An antibody binding this site on a DUF1871 family protein from Haemophilus has to cope with a mixed surface. Aspartates crowd along a helix and the loop before it, right beside exposed aliphatic side chains. Covering the nonpolar patches therefore risks stripping water from carboxylates, which is costly unless they find new partners.

Target sequence: MEINEIRTIFLKYWDPILIGDNELLIDEYDNYVNSMFGYLKRDNIDIDDIVDLLILFENEMGVETDLYTKRNVASKLIK

Starting antibody Fv: VH: QVQLKESGPGLVAPSQSLSITCTVSGFSLTGYLIHWVRQPPGKGLEWLGVIFLDGVPNYNSALMSRLSINRDNSKSQVFLKLNSLQTDDTAIYYCARSEVLSRGKFDYWGQGTLVTVSA VL: DIQMTQSPASLSASVGETVTITCRASENVDTRVAWYQHKQGKSPQLLVYNANNLAEGVPSRFSGSGSGTQFSLKINSLQPEDFGSYYCQHGYSYPLTFGGGTKLEIK

Backbone model:
Amino acid sequence: MEINEIRTIFLKYWDPILIGDNELLIDEYDNYVNSMFGYLKRDNIDIDDIVDLLILFENEMGVETDLYTKRNVASKLIK
Amino acid sequence: QVQLKESGPGLVAPSQSLSITCTVSGFSLTGYLIHWVRQPPGKGLEWLGVIFLDGVPNYNSALMSRLSINRDNSKSQVFLKLNSLQTDDTAIYYCARSEVLSRGKFDYWGQGTLVTVSA
Amino acid sequence: DIQMTQSPASLSASVGETVTITCRASENVDTRVAWYQHKQGKSPQLLVYNANNLAEGVPSRFSGSGSGTQFSLKINSLQPEDFGSYYCQHGYSYPLTFGGGTKLEIK
């Protein structure tokens, strides 16, 4: 999974601070995109790990998306 | 200070259910995983399961049909339930914490609680 | 499931000696192995994580090594407080498993 693919998934399906429509802010999640890119290189990462990582990212931002949103994002990242 | 403490029934009859509560302090359950481990008398450590941040558990394969792990973040508590008890479920039961993706790093453990399954 | 085979099951040594305990994984676990000390009447304590990282507060006489399927815990210059049981554990994938343990006794 390449960085641009992860960024697109985060902007389209995750987007916890609702900025995905703003072309000036498309790199706003890039710290999390880069972190996720590193984690997805592990052979042993699963959907539950990815959901937990998204929860930690949301805690850092002070936001929360529903569980379905995070599981949907995780399933797209694993594919 | 990071602390975990198990509270269990002590003595339970066979065929009944075991319930143990792990109460944590000094950290938030919204940021850490809780694992359960037991040690039968004279035997080694046995991993029982984990509960993830979103409340989904993963269980020891041999026990998964009898085991249930749940959490209540607002009470700082994680719960272990083991059904259909046998005498070989007698053990000291521990809860332990790990960070996300730090599966083999149980940095803090509770003191343990002995559960005896006996008629 | 990944099995962890630990040896020896028991070991006698004197204060001041150096001992090595080994653990073999049934599959490649990269460096995802931890070591715990467990003294009777106490809770387990983390000694080493990710094969070779000492946990906070653990004396430097402890060291871990290995990758793939072969792992070791070395204890230099044994002290009286080092006698007890030791367990390896893999953290590569769920379910997690412990080795069978090594009881380290004073000679």
């Amino acid at each position: 999974m390449e960085i641009n693919e992860i960024r697109t998934i985060f902007l389209k399906y995750w987007d916890p601070i609702l900025i995905g429509d703003n072309e000036l802010l498309i790199d706003e999640y890039d710290n999390y995109v880069n972190s996720m890119f590193g984690y997805l290189k592990r052979d042993n990462i699963d959907i539950d790990d990815i959901v937990d990582l998204l929860i930690l990212f949301e805690n850092e931002m002070g936001v929360e998306t529903d569980l379905y949103t995070k599981r949907n994002v995780a399933s797209k990242l694993i594919k | 200070q990071v602390q975990l403490k198990e509270s269990g029934p002590g003595l339970v009859a066979p065929s009944q259910s075991l319930s143990i509560t792990c109460t944590v302090s000094g950290f938030s359950l919204t940021g850490y995983l809780i694992h359960w481990v037991r040690q039968p008398p004279g035997k080694g450590l046995e991993w029982l399961g984990v509960i993830f941040l979103d409340g989904v558990p993963n269980y020891n394969s041999a026990l998964m049909s009898r085991l249930s792990i749940n959490r209540d973040n607002s009470k700082s508590q994680v719960f272990l339930k083991l059904n259909s008890l046998q005498t070989d479920d007698t053990a000291i039961y521990y809860c332990a914490r790990s960070e996300v993706l730090s599966r083999g790093k149980f940095d803090y453990w509770g003191q343990g609680t002995l559960v005896t399954v006996s008629a | 499931d990944i099995q962890m085979t630990q040896s020896p099951a028991s070991l006698s040594a004197s204060v001041g000696e150096t001992v090595t305990i080994t653990c073999r994984a049934s599959e490649n676990v990269d460096t995802r192995v931890a070591w715990y000390q467990h003294k009777q009447g106490k809770s387990p304590q983390l000694l080493v994580y990710n094969a070779n990282n000492l946990a906070e507060g653990v004396p430097s006489r402890f060291s871990g090594s290995g990758s793939g399927t072969q792992f070791s815990l070395k204890i230099n210059s044994l002290q009286p407080e080092d006698f007890g049981s030791y367990y390896c554990q893999h953290g590569y994938s769920y379910p997690l498993t412990f080795g069978g343990g090594t009881k380290l006794e004073i000679k």

Numbering is sequential along each chain, and antibody residues are marked heavy or light. All structures and binding effects here are computed predictions and should not be taken as laboratory measurements.

At the start, heavy CDR-H2 lies against target Asp48, Val51, Asp52, Ile55 and Leu56, while CDR-H3 reaches toward target Tyr39, Arg42, Asp49 and Leu53. The light chain touches target Asn44. Each step is compared with the working design, the best one so far.

Applied to the starting design, heavy p.Gly31Asn is predicted to favor binding. The glycine in CDR-H1 only grazes target Leu56, whereas asparagine rests against it and hydrogen bonds to target Asn59. A short amide probably suits this spot because it fills space while offering a polar partner. The substitution enters the working design.

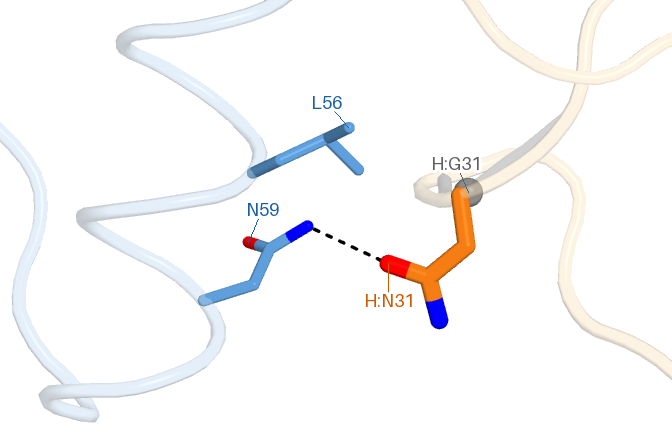
Heavy p.Gly31Asn with target Leu56 and Asn59, with the old side chain in gray, the new one in orange and target residues in blue. Throughout, dashed lines are the polar contacts of just the one model drawn; the text follows the consensus of the predictions, so the two can differ.

In the next step, light p.Tyr92Met leaves the predicted stability of the complex essentially unchanged. Both CDR-L3 residues lie against target Asn44 and form a backbone hydrogen bond with it, so the aromatic ring seems dispensable. New contacts from heavy Leu101 to target Arg42 and from light Arg32 to target Asn44 bring no clear benefit. Tyrosine stays.

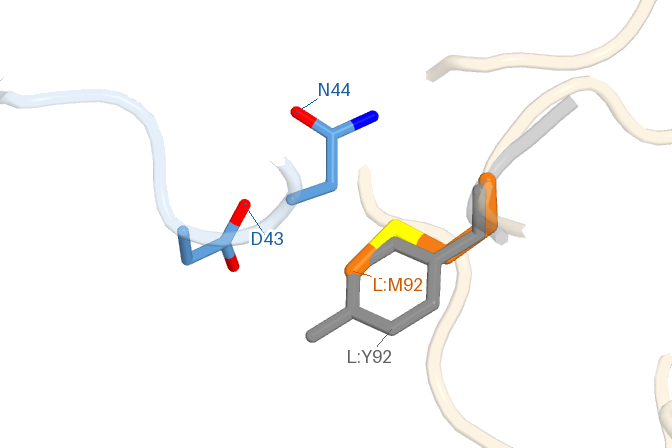
Light p.Tyr92Met with target Asp43 and Asn44.

Against the working design, the heavy p.Thr30Gln/p.Phe52Asn variant ties on predicted affinity. Glutamine keeps the backbone hydrogen bond to target Asn59 and adds some packing there. Asparagine still touches target Asp52 but gives up the ring's contact with target Asp48. Either both changes matter little or they offset each other, and neither is kept.

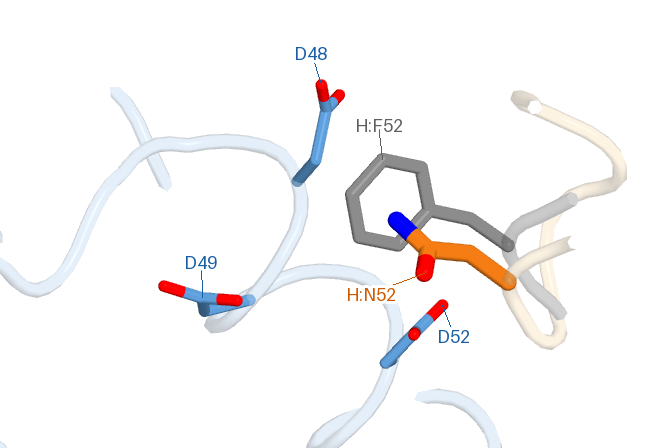
Heavy p.Phe52Asn with target Asp48, Asp49 and Asp52.

Heavy p.Leu53Phe/p.Asp54Asn is predicted to disfavor binding strongly. In the working design, heavy Leu53 nestles against target Asp52, Ile55 and Leu56, with a backbone hydrogen bond to that aspartate. Heavy Asp54 touches target Val51 and Leu67 and pairs with target Arg71, though it sits near target Asp48 and Asp52. The variant cannot be placed reliably on the target, and this step alone does not show which substitution is responsible. Both are dropped.

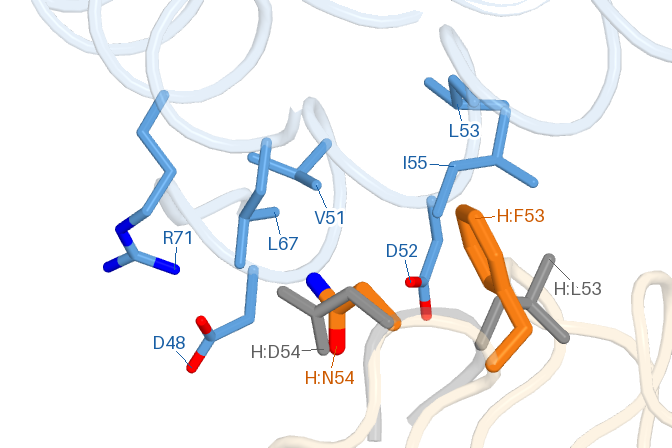
Heavy p.Leu53Phe/p.Asp54Asn, overlaid on the earlier design's pose, with target Asp48, Val51, Asp52, Ile55, Leu67 and Arg71.

Heavy p.Phe52Arg/p.Leu53Asn severely destabilizes the modelled complex. It removes the ring lying on target Asp48 and Asp52 and puts an amide where leucine covered target Ile55 and Leu56. No dependable binding geometry emerges, so new contacts cannot be read. Losing the nonpolar cover is a plausible cause, and the pair is discarded.

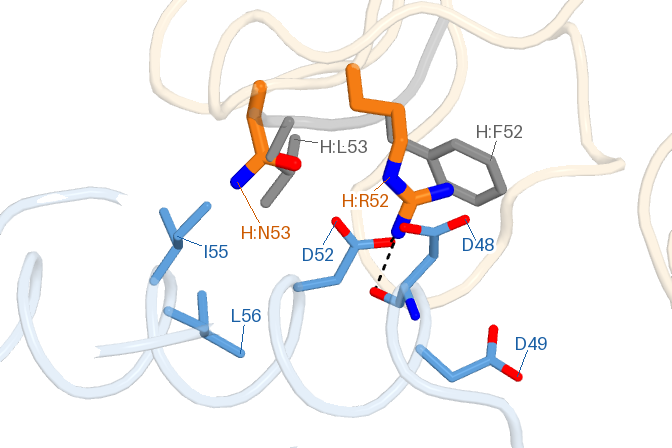
Heavy p.Phe52Arg/p.Leu53Asn with target Asp48, Asp49, Asp52, Ile55 and Leu56.

The heavy p.Leu33Tyr variant loses by a wide margin on predicted affinity. This CDR-H1 leucine only brushes target Asp52, yet with tyrosine the antibody's position on the target becomes uncertain. The slight original contact does not explain so large an effect, although a ring might crowd the neighboring loops. Leucine is retained.

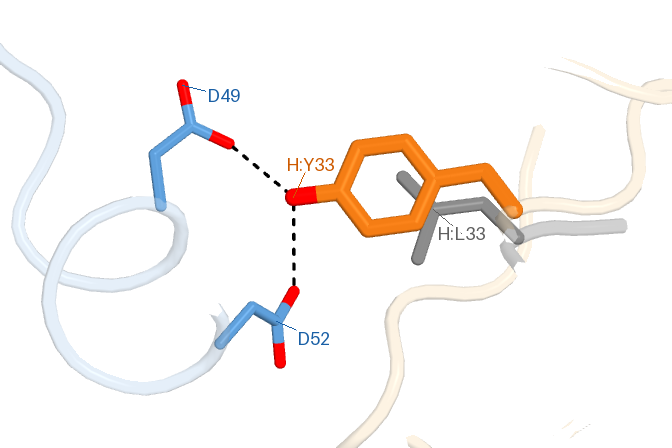
Heavy p.Leu33Tyr with target Asp49 and Asp52.

Applied to the working design, heavy p.Phe52Arg/p.Asn58Lys is expected to favor binding. Where phenylalanine simply lay on target Asp48 and Asp52, arginine keeps that packing, forms salt bridges with target Asp49 and Asp52, and hydrogen bonds to the backbone of target Asp48. Lysine pairs with target Asp48 from a position that had no lasting contact. Meanwhile, heavy Asp54 loses its hold on target Val51, Leu67 and Arg71.

Charge complementarity is the likely benefit, though the credit cannot be divided between the substitutions. Arginine is evidently acceptable here, which casts suspicion on heavy p.Leu53Asn in its earlier pairing. Both basic residues are carried forward.

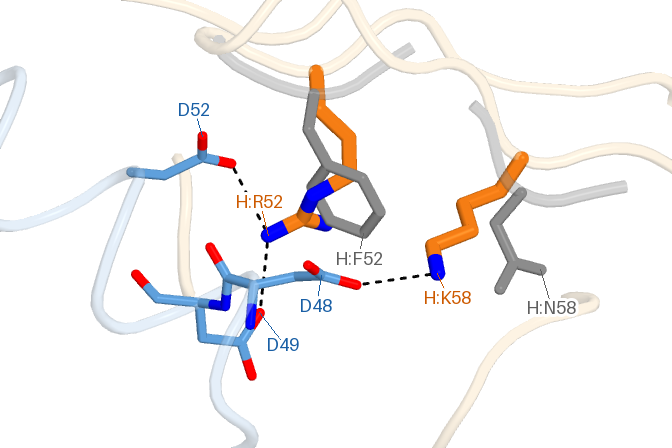
Heavy p.Phe52Arg/p.Asn58Lys with target Asp48, Asp49 and Asp52.

Heavy p.Asp54Lys destabilizes the predicted complex. The aspartate sits close to the like charges of target Asp48 and Asp52, making a backbone hydrogen bond to the latter. Lysine instead reaches across target Ile55 and Leu67 to pair with target Glu64. Heavy Lys58 loses its salt bridge to target Asp48, and heavy Arg52 its packing on target Asp52. The new ion pair apparently fails to repay that disturbance, and lysine is not adopted.

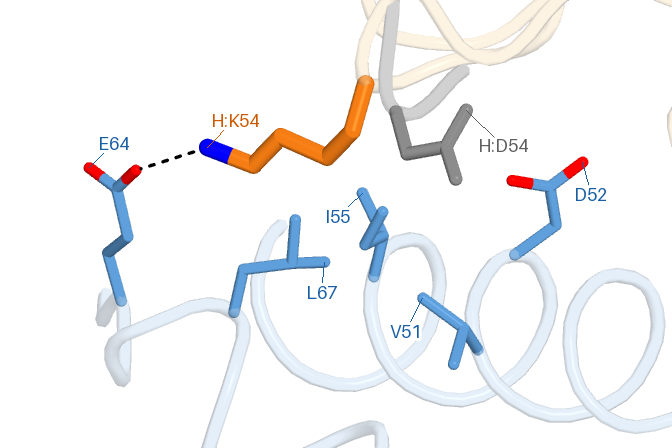
Heavy p.Asp54Lys with target Val51, Asp52, Ile55, Glu64 and Leu67.

Against the working design, heavy p.Leu53Phe alone loses heavily on predicted affinity. Leucine's fit against target Asp52, Ile55 and Leu56 gives way to a complex with no trustworthy arrangement. This substitution could thus account for the earlier result with heavy p.Asp54Asn. Since phenylalanine is also hydrophobic, size or shape seems to matter, and leucine remains.

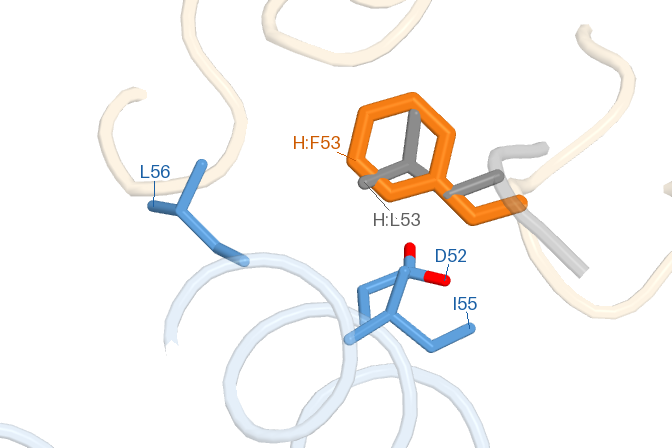
Heavy p.Leu53Phe with target Asp52, Ile55 and Leu56.

Heavy p.Asp54Ser/p.Val56Ser is predicted to favor binding strongly. Heavy Ser54 removes a negative charge beside target Asp48 and Asp52, preserves the backbone hydrogen bond to the latter and touches target Val51. Heavy Ser56 lies against target Asp48 and hydrogen bonds to it, where valine made no consistent contact. Heavy Arg52 trades its packing and backbone bond at target Asp48 for a salt bridge, and both it and heavy Lys58 now pair with target Asp46.

Small hydroxyl side chains probably relieve repulsion while leaving the basic residues room to reach the acids. The gain belongs to the pair, and both serines join the working design.

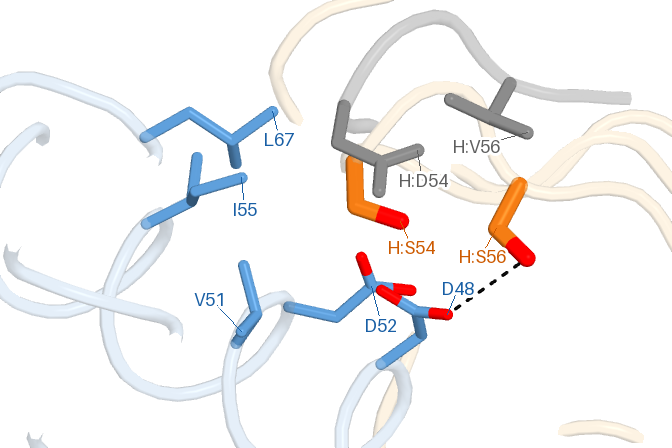
Heavy p.Asp54Ser/p.Val56Ser with target Asp48, Val51, Asp52, Ile55 and Leu67.

Heavy p.Ser102Asp leaves the modelled complex about as stable as before. Neither residue at this CDR-H3 position engages the target persistently, which may be why an added acid is tolerated. Hydrogen bonds to target Asn44 appear from heavy Arg103 and light Tyr92 without a clear gain. Serine stays.

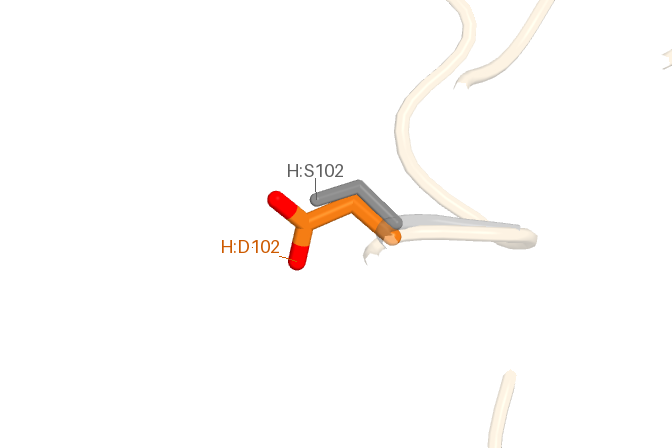
Heavy p.Ser102Asp, with no target residue near enough to be drawn.

The heavy p.Ser56Arg/p.Arg103Thr variant loses on predicted affinity. The new arginine replaces serine's hydrogen bond to target Asp48 with a salt bridge, but also approaches the like charge of target Arg71. Threonine gives up the salt bridge to target Asp49 and merely skims target Arg42. Heavy Leu53 and Val100 both slip off target Leu56. Either substitution could contribute, and neither is retained.

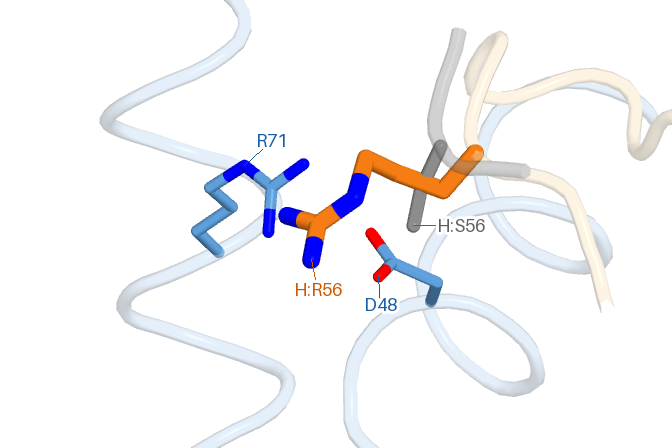
Heavy p.Ser56Arg with target Asp48 and Arg71.

Applied to the working design, heavy p.Leu33Phe/p.Leu53Gly is expected to disfavor binding sharply. Phenylalanine presses more fully on target Asp52, but glycine hardly reaches target Asp52 and Ile55 and leaves target Leu56 altogether. Heavy Thr30, Ser54 and Val100 also lose contacts along the helix. The pattern suggests that emptying the leucine's place loosens its surroundings, though the ring may share the blame. The pair is set aside.

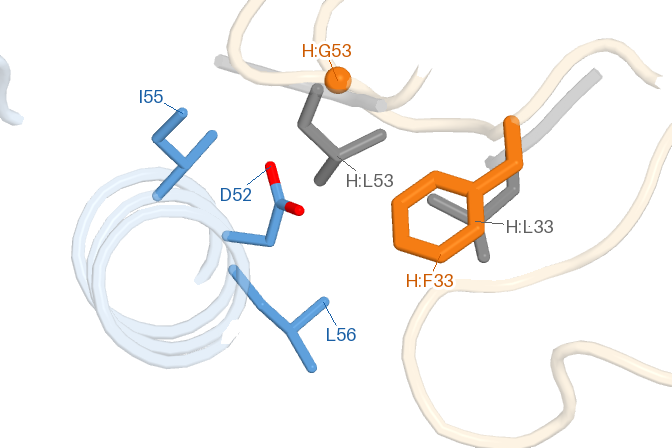
Heavy p.Leu33Phe/p.Leu53Gly with target Asp52, Ile55 and Leu56.

Heavy p.Thr30Ser/p.Ser54Asn destabilizes the computed complex. Heavy Ser30 keeps the backbone hydrogen bond to target Asn59. Heavy Asn54 retains serine's contacts and adds hydrogen bonds to target Asp52 and the backbone of target Asp48. However, heavy Ser56 no longer packs against target Asp48, and heavy Lys58 loses target Asp46. The larger amide may unsettle its neighbors, but its effect is not isolated. The working design stands.

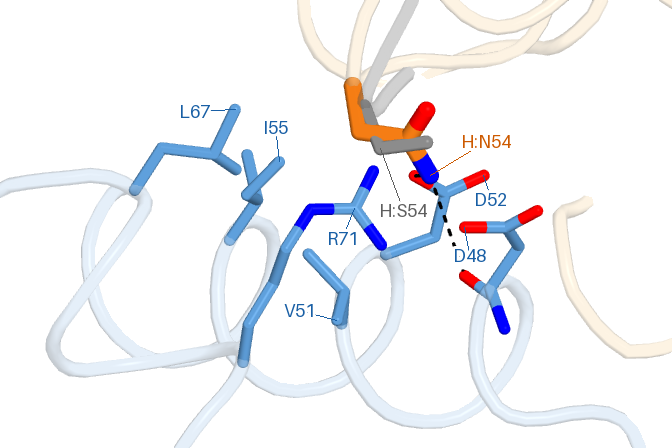
Heavy p.Ser54Asn with target Asp48, Val51, Asp52, Ile55, Leu67 and Arg71.

Against the working design, the heavy p.Leu53Ser/p.Leu101Pro variant loses badly on predicted affinity. Serine hydrogen bonds to target Asp52 but leaves target Ile55 and Leu56 without their leucine partner. Proline keeps the backbone hydrogen bond to target Arg42 and touches target Leu56, abandoning target Tyr39 and Leu53. Weaker nonpolar packing at both positions is a reasonable explanation, and both leucines are kept.

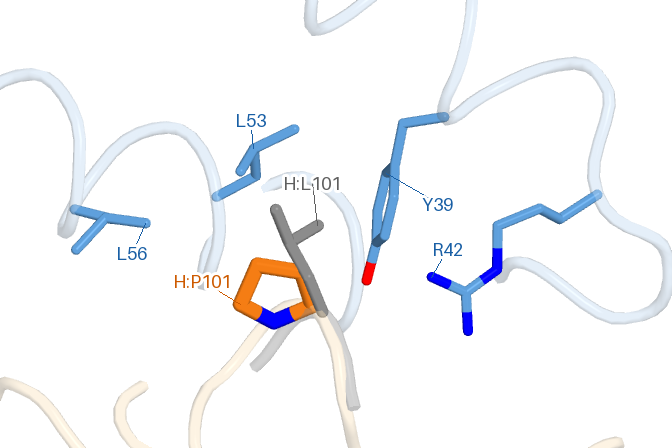
Heavy p.Leu101Pro with target Tyr39, Arg42, Leu53 and Leu56.

On its own, heavy p.Ser56Arg is predicted to disfavor binding. Serine's contacts with target Asp48 vanish, and this time arginine lies near target Arg71 without a compensating salt bridge. Heavy Arg52 also loses its ion pairs with target Asp46 and Asp48. Proximity to target Arg71 recurs in both variants carrying this substitution, making repulsion a likely cost. Serine remains.

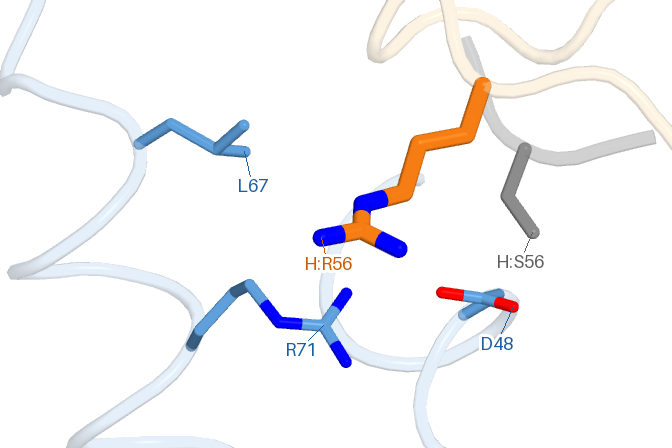
Heavy p.Ser56Arg with target Asp48, Leu67 and Arg71.

Heavy p.Leu33Phe alone destabilizes the modelled complex. The ring turns a glancing contact with target Asp52 into packing, while light Ser93 loses touch with target Asn44. These changes explain little, although aromatic bulk beside a carboxylate may be a poor fit, as with tyrosine. The loss is smaller than when heavy p.Leu53Gly accompanies it, pointing to an additional cost from glycine. The substitution is not kept.

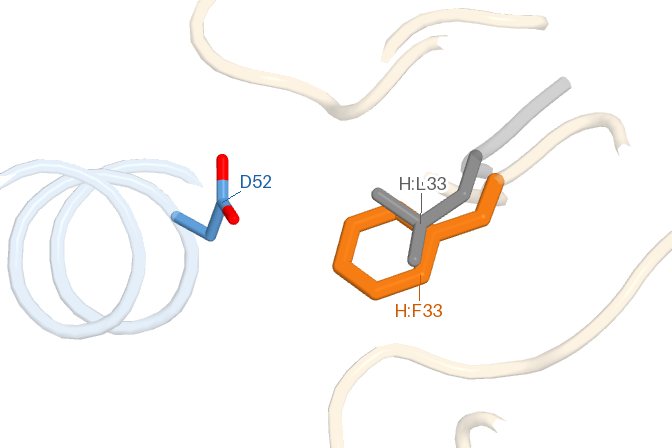
Heavy p.Leu33Phe with target Asp52.

The best design overall carries heavy p.Gly31Asn/p.Phe52Arg/p.Asp54Ser/p.Val56Ser/p.Asn58Lys and an unchanged light chain. It is predicted to bind far better than the starting design, and its interface is modelled with confidence.

Final sequence: VH: QVQLKESGPGLVAPSQSLSITCTVSGFSLTNYLIHWVRQPPGKGLEWLGVIRLSGSPKYNSALMSRLSINRDNSKSQVFLKLNSLQTDDTAIYYCARSEVLSRGKFDYWGQGTLVTVSA VL: DIQMTQSPASLSASVGETVTITCRASENVDTRVAWYQHKQGKSPQLLVYNANNLAEGVPSRFSGSGSGTQFSLKINSLQPEDFGSYYCQHGYSYPLTFGGGTKLEIK

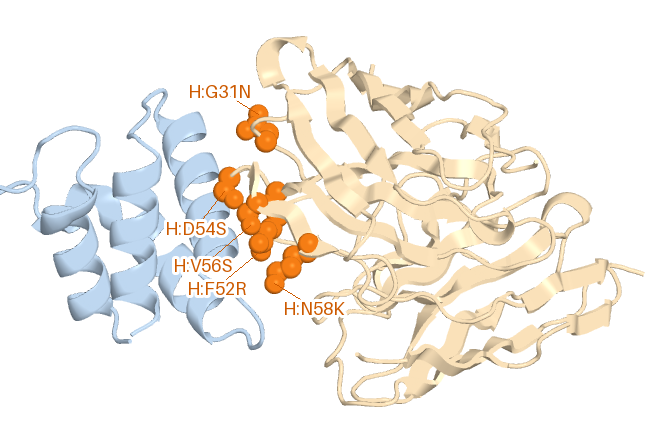
The whole final complex, with the target in pale blue, the antibody in pale orange and side chains that differ from the start as orange spheres.

The predictions favor a nonpolar anchor bordered by well-placed positive charges. Leucine at heavy 53 covers target Ile55 and Leu56, and every variant replacing it fares much worse. Heavy Val100 and Leu101 extend that cover over target Leu56, Leu53 and Tyr39. Basic residues at heavy 52, 58 and 103 meet target Asp46, Asp48 and Asp49. Small, neutral hydroxyl side chains are favored together at heavy 54 and 56, as is asparagine at heavy 31, facing target Asn59. Light 92 and heavy 102 tolerate the replacements tried.

The same predictions argue against aromatic rings at heavy 33 or 53, and against small or polar replacements for the anchoring leucine. They also disfavor lysine at heavy 54 and arginine at heavy 56. Even on this acidic surface, positive charge appears useful only where it reaches the aspartates without displacing existing ion pairs or approaching target Arg71.